The site on this DUF5678 domain-containing protein from the Parcubacteria group poses a mixed chemical problem. Its helices expose hydrophobic side chains among charged ones, and a nearby loop and strand offer backbone hydrogen bonds. A binder has to cover the greasy surface without stranding the polar groups. All structures and binding changes here are computed from predicted interfaces, not measured.

Target: MSEKFIGKNIKLSLEFDRYLSKHPDTFKKIPKGACVVITVKGDDAFNRQSKILVDKTRTKTRKCIEARKEGSRWILQPSAV

Starting nanobody: QVQLQESGGGLVQAGGSLRLSCAAAGRTDSLEFMGWFRQAPGKEREFVGTMLLPDGEPYYADSVKGRFIISRDNAKNTVYLQMNSLKPEDTAVYYCAAQGYIIRTGRGPFYWGQGTQVTVSS

Computed backbone of the complex, before any changes:
């Protein structure tokens, strides 16, 4: 896993955390204890590595939610992985 | 509900070493990363390095590669930052950070410590 990916994942995670603090209705849509996968619309290489990272760190029985960045917005959707 | 507490900061001369500690308490079983950021006066907080907790693999910013070493003590839920060959530009408040994949407290995926000051004099 590249250091460039790790840096981008951390940056996007901080952005999402900030977004949730400003958007309580979005935060309420995330189940307690949910695994969150960060993805970016149009960045397939990042999205592939992001899903690999989550697979390395979660239990096999836990369902994840995808937080996809699209421009300045964040879209929540069920994760295929 | 993870609490992070840093320790080990202080004043050191250039070329010296310091070891920072970050102890994690609470629901630490959900953490993906534990690591370090720093913030110098008037600058943005910057990434220093992190450890991927399941396999213990460390990742570093280019500015500290070869000088800083991240390690852990799993028995104490503690991550360390060994800082060697310190330079005046390493002067900053150092923050421990932990990233979880599970949102349990309403605070999103990141947890932060209070920070510990590191000052490197010439």
């Amino acid at each position: 896993m590249s250091e460039k990916f790790i840096g981008k994942n951390i940056k996007l995670s901080l952005e999402f955390d900030r977004y949730l603090s400003k958007h309580p209705d979005t935060f309420k849509k995330i189940p307690k204890g949910a695994c969150v996968v960060i993805t970016v619309k149009g960045d397939d290489a990042f999205n592939r590595q992001s899903k690999i990272l989550v697979d390395k760190t979660r239990t096999k029985t836990r369902k994840c939610i995808e937080a996809r960045k699209e421009g300045s917005r964040w879209i929540l959707q069920p994760s295929a992985v | 509900q993870v609490q992070l507490q840093e320790s080990g900061g202080g004043l050191v001369q250039a070329g010296g070493s310091l070891r920072l500690s970050c102890a994690a308490a609470g629901r630490t079983d959900s953490l993906e990363f534990m690591g370090w950021f720093r913030q110098a006066p008037g600058k943005e907080r910057e990434f220093v390095g992190t450890m991927l907790l399941p396999d213990g693999e460390p990742y570093y910013a280019d500015s500290v590669k070869g000088r800083f070493i991240i390690s852990r003590d799993n028995a104490k839920n503690t991550v360390y930052l060994q800082m060697n060959s310190l330079k005046p530009e390493d002067t900053a408040v150092y923050y421990c950070a932990a990233q979880g994949y599970i949102i349990r407290t309403g605070r999103g995926p990141f947890y932060w410590g209070q920070g510990t000051q590191v000052t490197v004099s010439s």

In the starting model, the nanobody's Phe33, Phe37, Phe47, Tyr59, Phe110 and Trp112 cover the target helix bearing Ile6, Ile10 and Leu14. CDR3 pairs with the backbone of target Gly33, Ala34 and Val36. Mutations are always in the nanobody.

## Positions 59 and 107

Arginine in place of Tyr59, with lysine in place of Arg107, is predicted to be harmful. Tyr59 lies against target Glu3 and Ile6, whereas Arg107 only grazes target Asp17. The lost ring is the likelier cause, but the mutant cannot be placed reliably.

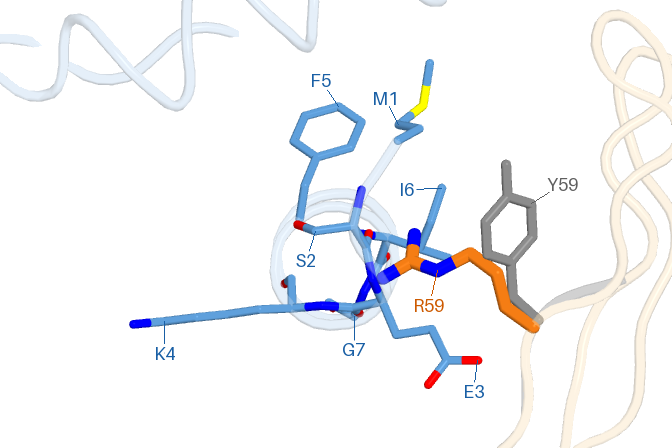
Arginine (orange) in place of Tyr59 (gray), overlaid on the earlier pose, with target Met1 to Gly7 in blue. Throughout, dashed lines are the polar contacts of just the one model drawn; a bond that most other predictions lack is treated as absent in the text.

## Position 110

With serine in place of Phe110, computed binding goes down. The phenyl ring covers target Ser13 and Leu14, which a small hydroxyl side chain probably cannot do, although the mutant's pose is uncertain.

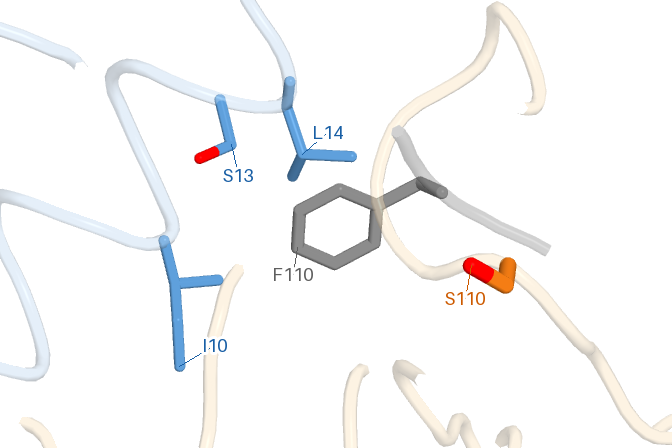
Serine in place of Phe110, by target Ile10, Ser13 and Leu14.

## Position 107

Histidine in place of Arg107 is predicted to be helpful, and this mutant becomes the working design. A glancing contact with target Asp17 gives way to one with Phe27, which explains little. The benefit may be indirect, since nanobody Glu32 and Gln99 settle against target Leu53 and Ser13, respectively.

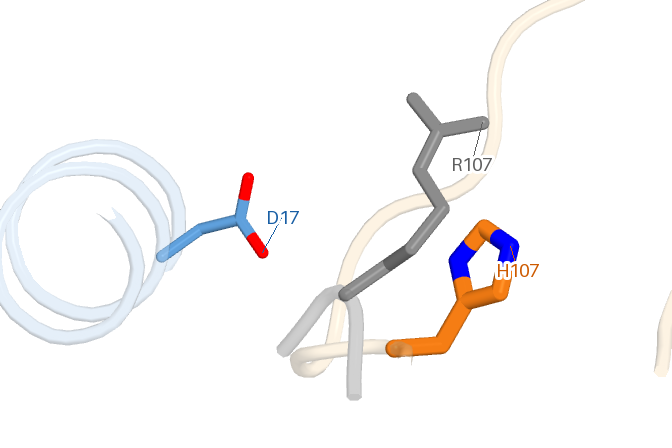
Histidine in place of Arg107, near target Asp17.

## Positions 32 and 104

Predicted binding is stronger with aspartate in place of Glu32 and glutamine in place of Arg104, and both are kept. The shorter acid retains target Thr57 but lets go of Leu53. Arg104 sits close to target Arg62, whereas glutamine has no steady partner. Relief of charge repulsion is a plausible reason, though neither mutation is tested alone.

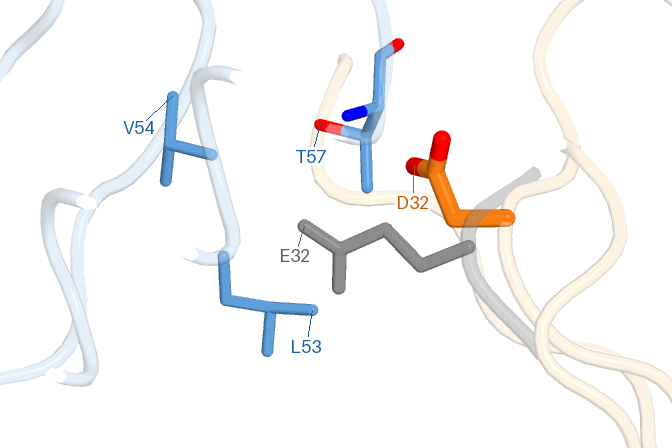
Aspartate in place of Glu32, by target Leu53, Val54 and Thr57.

## Position 110 again

Leucine in place of Phe110 is predicted to be strongly deleterious. Leucine still meets target Ser13 and Leu14, but loses both the packing and the backbone hydrogen bond with Asp17. Hydrophobicity alone seems insufficient, and the broad ring may also hold this stretch of CDR3 against the helix.

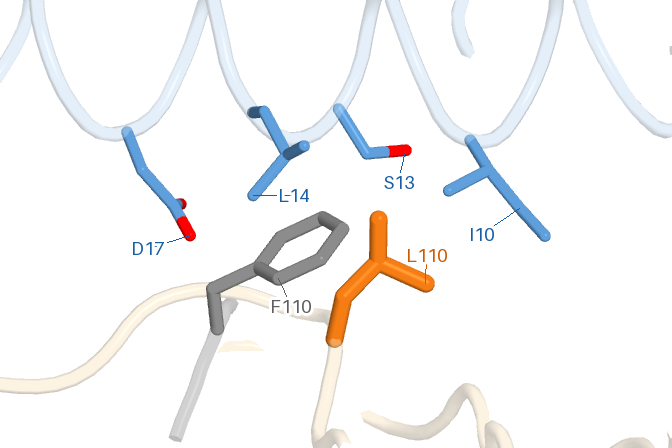
Leucine in place of Phe110, by target Ser13, Leu14 and Asp17.

## Positions 32 and 50

Leucine in place of Asp32, with valine in place of Thr50, is predicted to be neutral, and neither is kept. Leucine extends from target Thr57 onto Leu53 and Val54, while valine meets target Ile10 as threonine does. The added nonpolar contact may be offset elsewhere, as nanobody Gln99 shifts its hydrogen bond from target Ser13 to Asn9.

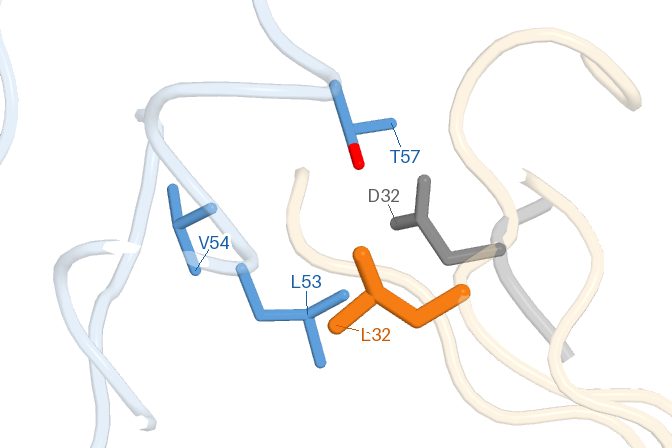
Leucine in place of Asp32, by target Leu53, Val54 and Thr57.

## Positions 99 and 101

With leucine in place of Gln99 and phenylalanine in place of Tyr101, computed binding goes up, and both join the working design. Hydrogen bonds to target Ser13 and Asn9 disappear. Leucine instead rests on Ser13, while phenylalanine keeps the contact with target Leu53 and the backbone pairing with Val36. Polar groups must shed water to be buried, and these two may not have repaid that cost.

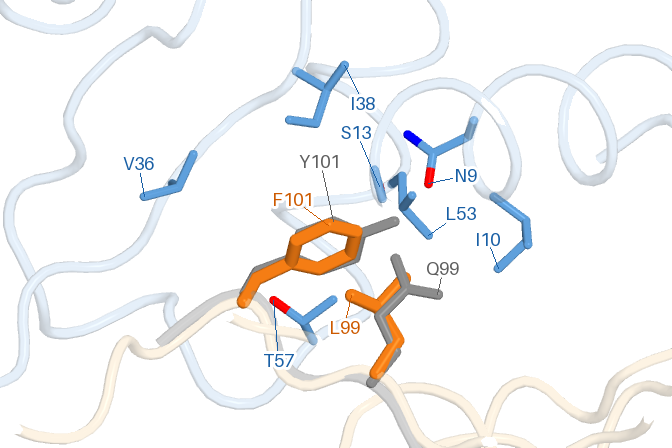
Leucine in place of Gln99 and phenylalanine in place of Tyr101, among target Asn9, Ser13, Val36 and Leu53.

## Positions 50 and 59

Methionine in place of Thr50, with tryptophan in place of Tyr59, is predicted to be harmful. Methionine engages target Ile10 more fully. Tryptophan reaches target Gly7 and hydrogen-bonds to the Glu3 backbone, but leaves Met1 and Ser2. The salt bridge from nanobody Asp55 to target Lys56 also breaks, suggesting that the added bulk shifts the fit.

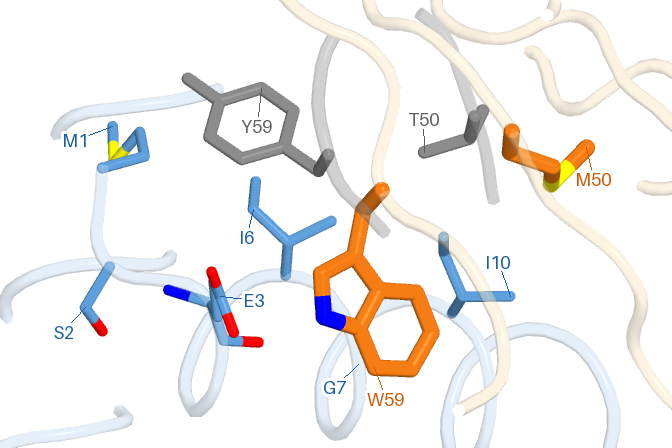
Methionine in place of Thr50 and tryptophan in place of Tyr59, along target Glu3, Ile6, Gly7 and Ile10.

## Positions 107 and 108

With arginine in place of His107 and asparagine in place of Gly108, predicted binding is weaker. Both positions only skim the target, before and after, but nanobody Phe110 loses its backbone hydrogen bond to target Asp17. Glycine may permit a turn that asparagine strains, although restoring arginine also undoes an earlier gain.

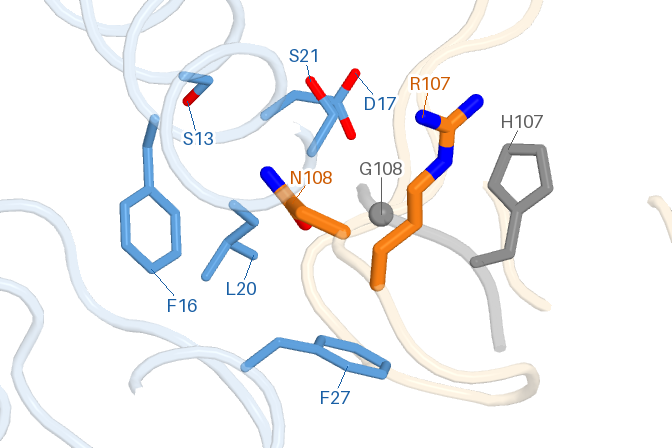
Arginine in place of His107 and asparagine in place of Gly108, near target Asp17, Leu20 and Phe27.

## Position 58

Isoleucine in place of Pro58 is predicted to be harmless but brings no gain, so proline stays. Either residue merely brushes target Glu3, which probably leaves little to win or lose.

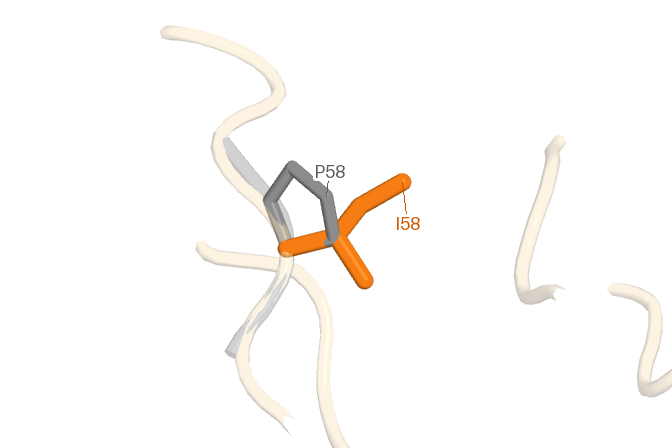
Isoleucine in place of Pro58, with no target residue close enough to draw.

## Positions 29 and 59

Threonine in place of Asp29, with tryptophan in place of Tyr59, is predicted to be deleterious. Position 29 loses a backbone hydrogen bond to target Arg58. Tryptophan hydrogen-bonds to target Glu3 but again leaves Met1 and Ser2, and the bridge to target Lys56 again breaks. The repetition implicates tryptophan without isolating it.

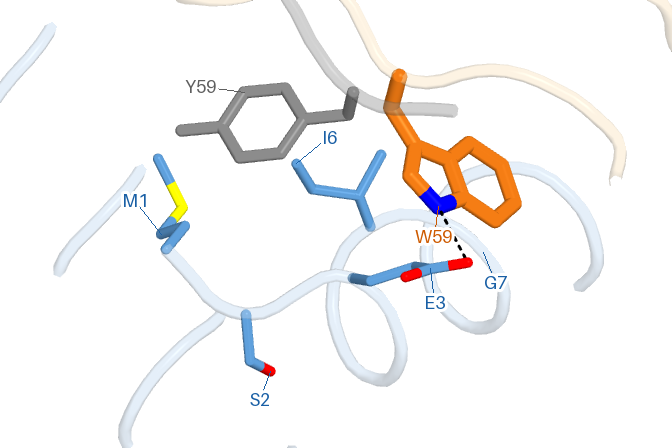
Tryptophan in place of Tyr59, by target Met1, Ser2, Glu3, Ile6 and Gly7.

## Position 28

Arginine in place of Thr28 leaves computed binding about level and is not kept. Threonine has no steady partner, while the mutant gains backbone hydrogen bonds to target Arg58 from positions 28 and 31. At the rim, such bonds may be worth little more than bonds to water.

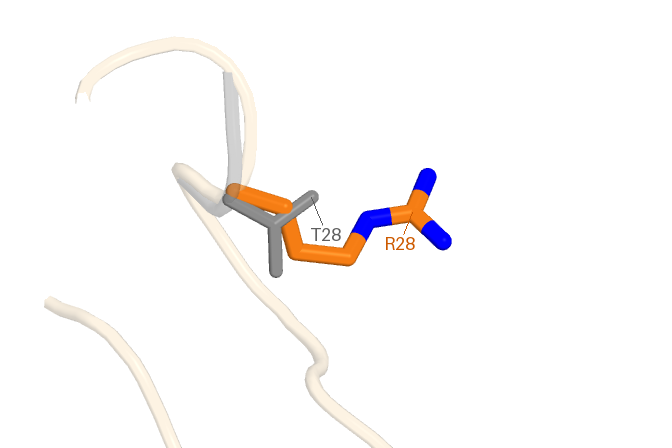
Arginine in place of Thr28, with no target residue within drawing range.

## Positions 99 and 102

With tyrosine in place of Leu99 and glutamate in place of Ile102, computed binding goes down. Tyrosine adds a hydrogen bond to target Ser13, and glutamate trades packing against target Thr59 and Arg62 for a salt bridge to that arginine. Here too, the polar contacts may not cover the cost of shedding water.

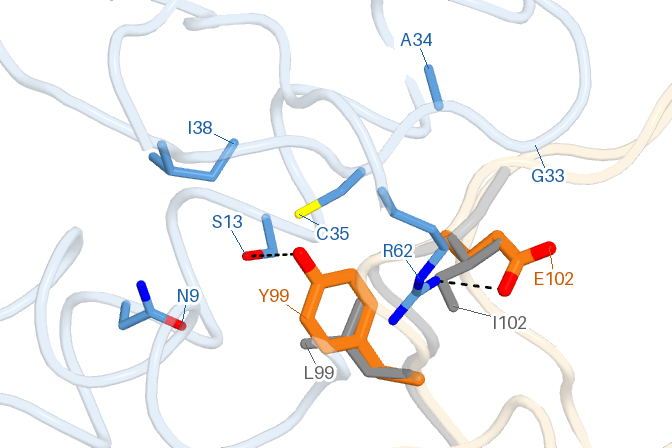
Tyrosine in place of Leu99 and glutamate in place of Ile102, near target Ser13, Gly33 and Arg62.

## Positions 59 and 110

With methionine in place of Tyr59 and tyrosine in place of Phe110, predicted binding is far weaker. One mutation removes the ring covering target Glu3 and Ile6, and the other adds a hydroxyl to the ring seated on target Ser13, Leu14 and Asp17. Either could be responsible, and there is no trustworthy pose to inspect.

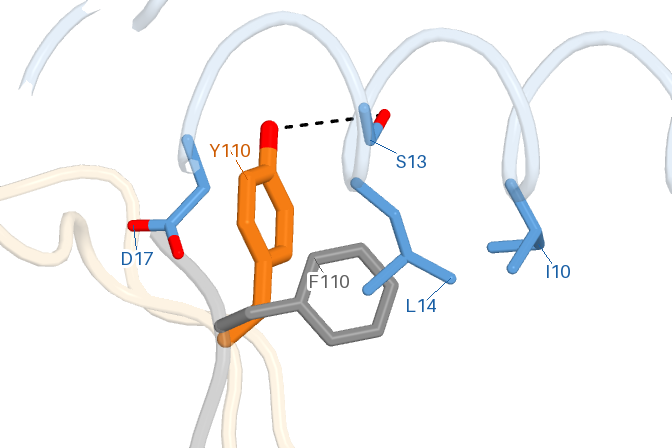
Tyrosine in place of Phe110, by target Ile10, Ser13, Leu14 and Asp17.

## Positions 54 and 101

Valine in place of Pro54, with leucine in place of Phe101, is predicted to be neutral, and the working design stands. Valine still leans on target Lys56, and leucine preserves both the Leu53 contact and the pairing with target Val36. Position 101 apparently does not require a ring.

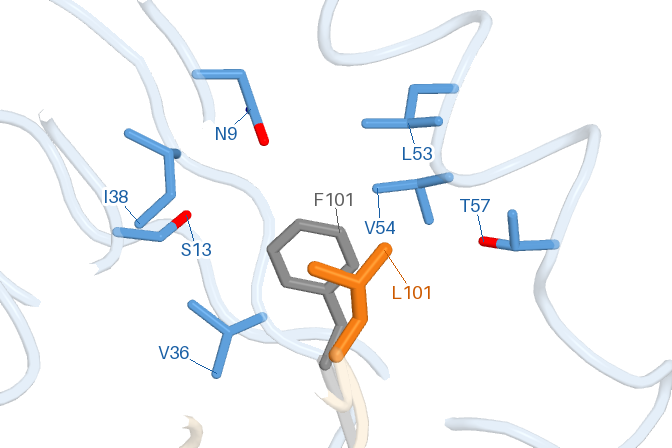
Leucine in place of Phe101, among target Val36, Ile38, Leu53 and Val54.

## Positions 54 and 100

Valine in place of Pro54, with serine in place of Gly100, is predicted to be beneficial, and both are kept. Valine meets target Lys56 as proline does, and neither residue at 100 has a steady target contact. Elsewhere, nanobody Asp32 gains a hydrogen bond to target Thr57, and Phe101 reaches the target's Val54. Serine may steady CDR3, but the direct contacts do not explain the gain.

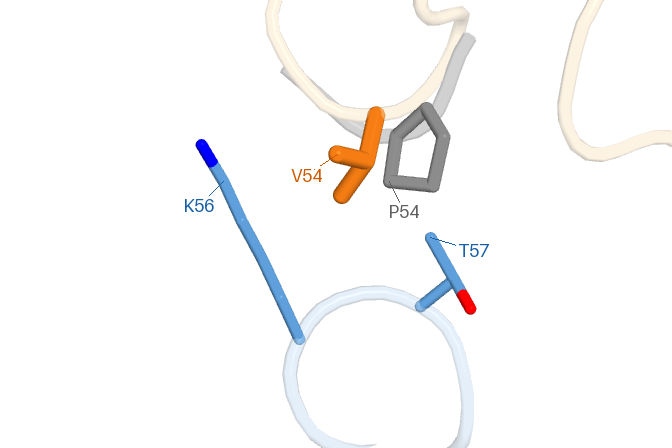
Valine in place of Pro54, by target Lys56 and Thr57.

## What the target wants

This last mutant is the best design, with much stronger predicted binding than the start. It carries Asp32, Val54, Leu99, Ser100, Phe101, Gln104 and His107.

Final nanobody: QVQLQESGGGLVQAGGSLRLSCAAAGRTDSLDFMGWFRQAPGKEREFVGTMLLVDGEPYYADSVKGRFIISRDNAKNTVYLQMNSLKPEDTAVYYCAALSFIIQTGHGPFYWGQGTQVTVSS

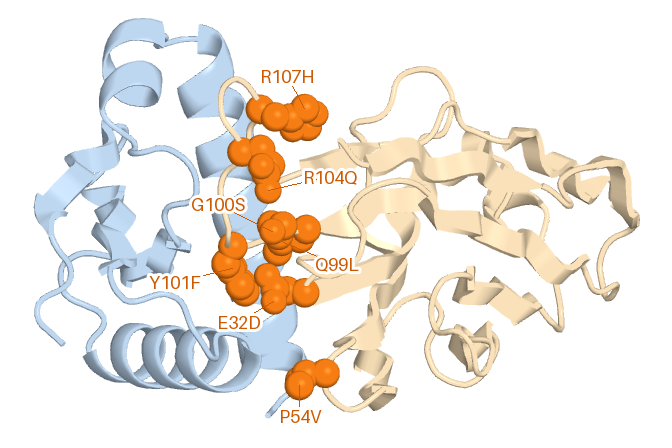
The final complex, with the target pale blue, the nanobody pale orange and the changed side chains as orange spheres.

The predictions favor an aromatic cover over target Ile6, Ile10 and Leu14, and the choice of ring appears to matter. Every mutant that replaces nanobody Phe110 or Tyr59 fares worse, although Tyr59 is never changed alone. Salt bridges from nanobody Asp55 to target Lys56, and from nanobody Lys65 to target Glu3, flank this core.

In CDR3, the predictions favor nonpolar side chains at 99, 101 and 102, with the backbone at 101 and 103 paired to the target's loop and strand. They also favor histidine over arginine at 107, and probably an uncharged residue at 104, near target Arg62. They argue against extra bulk at 59, against loosening the backbone bond to target Asp17, and against trading nonpolar packing for a new hydrogen bond or salt bridge.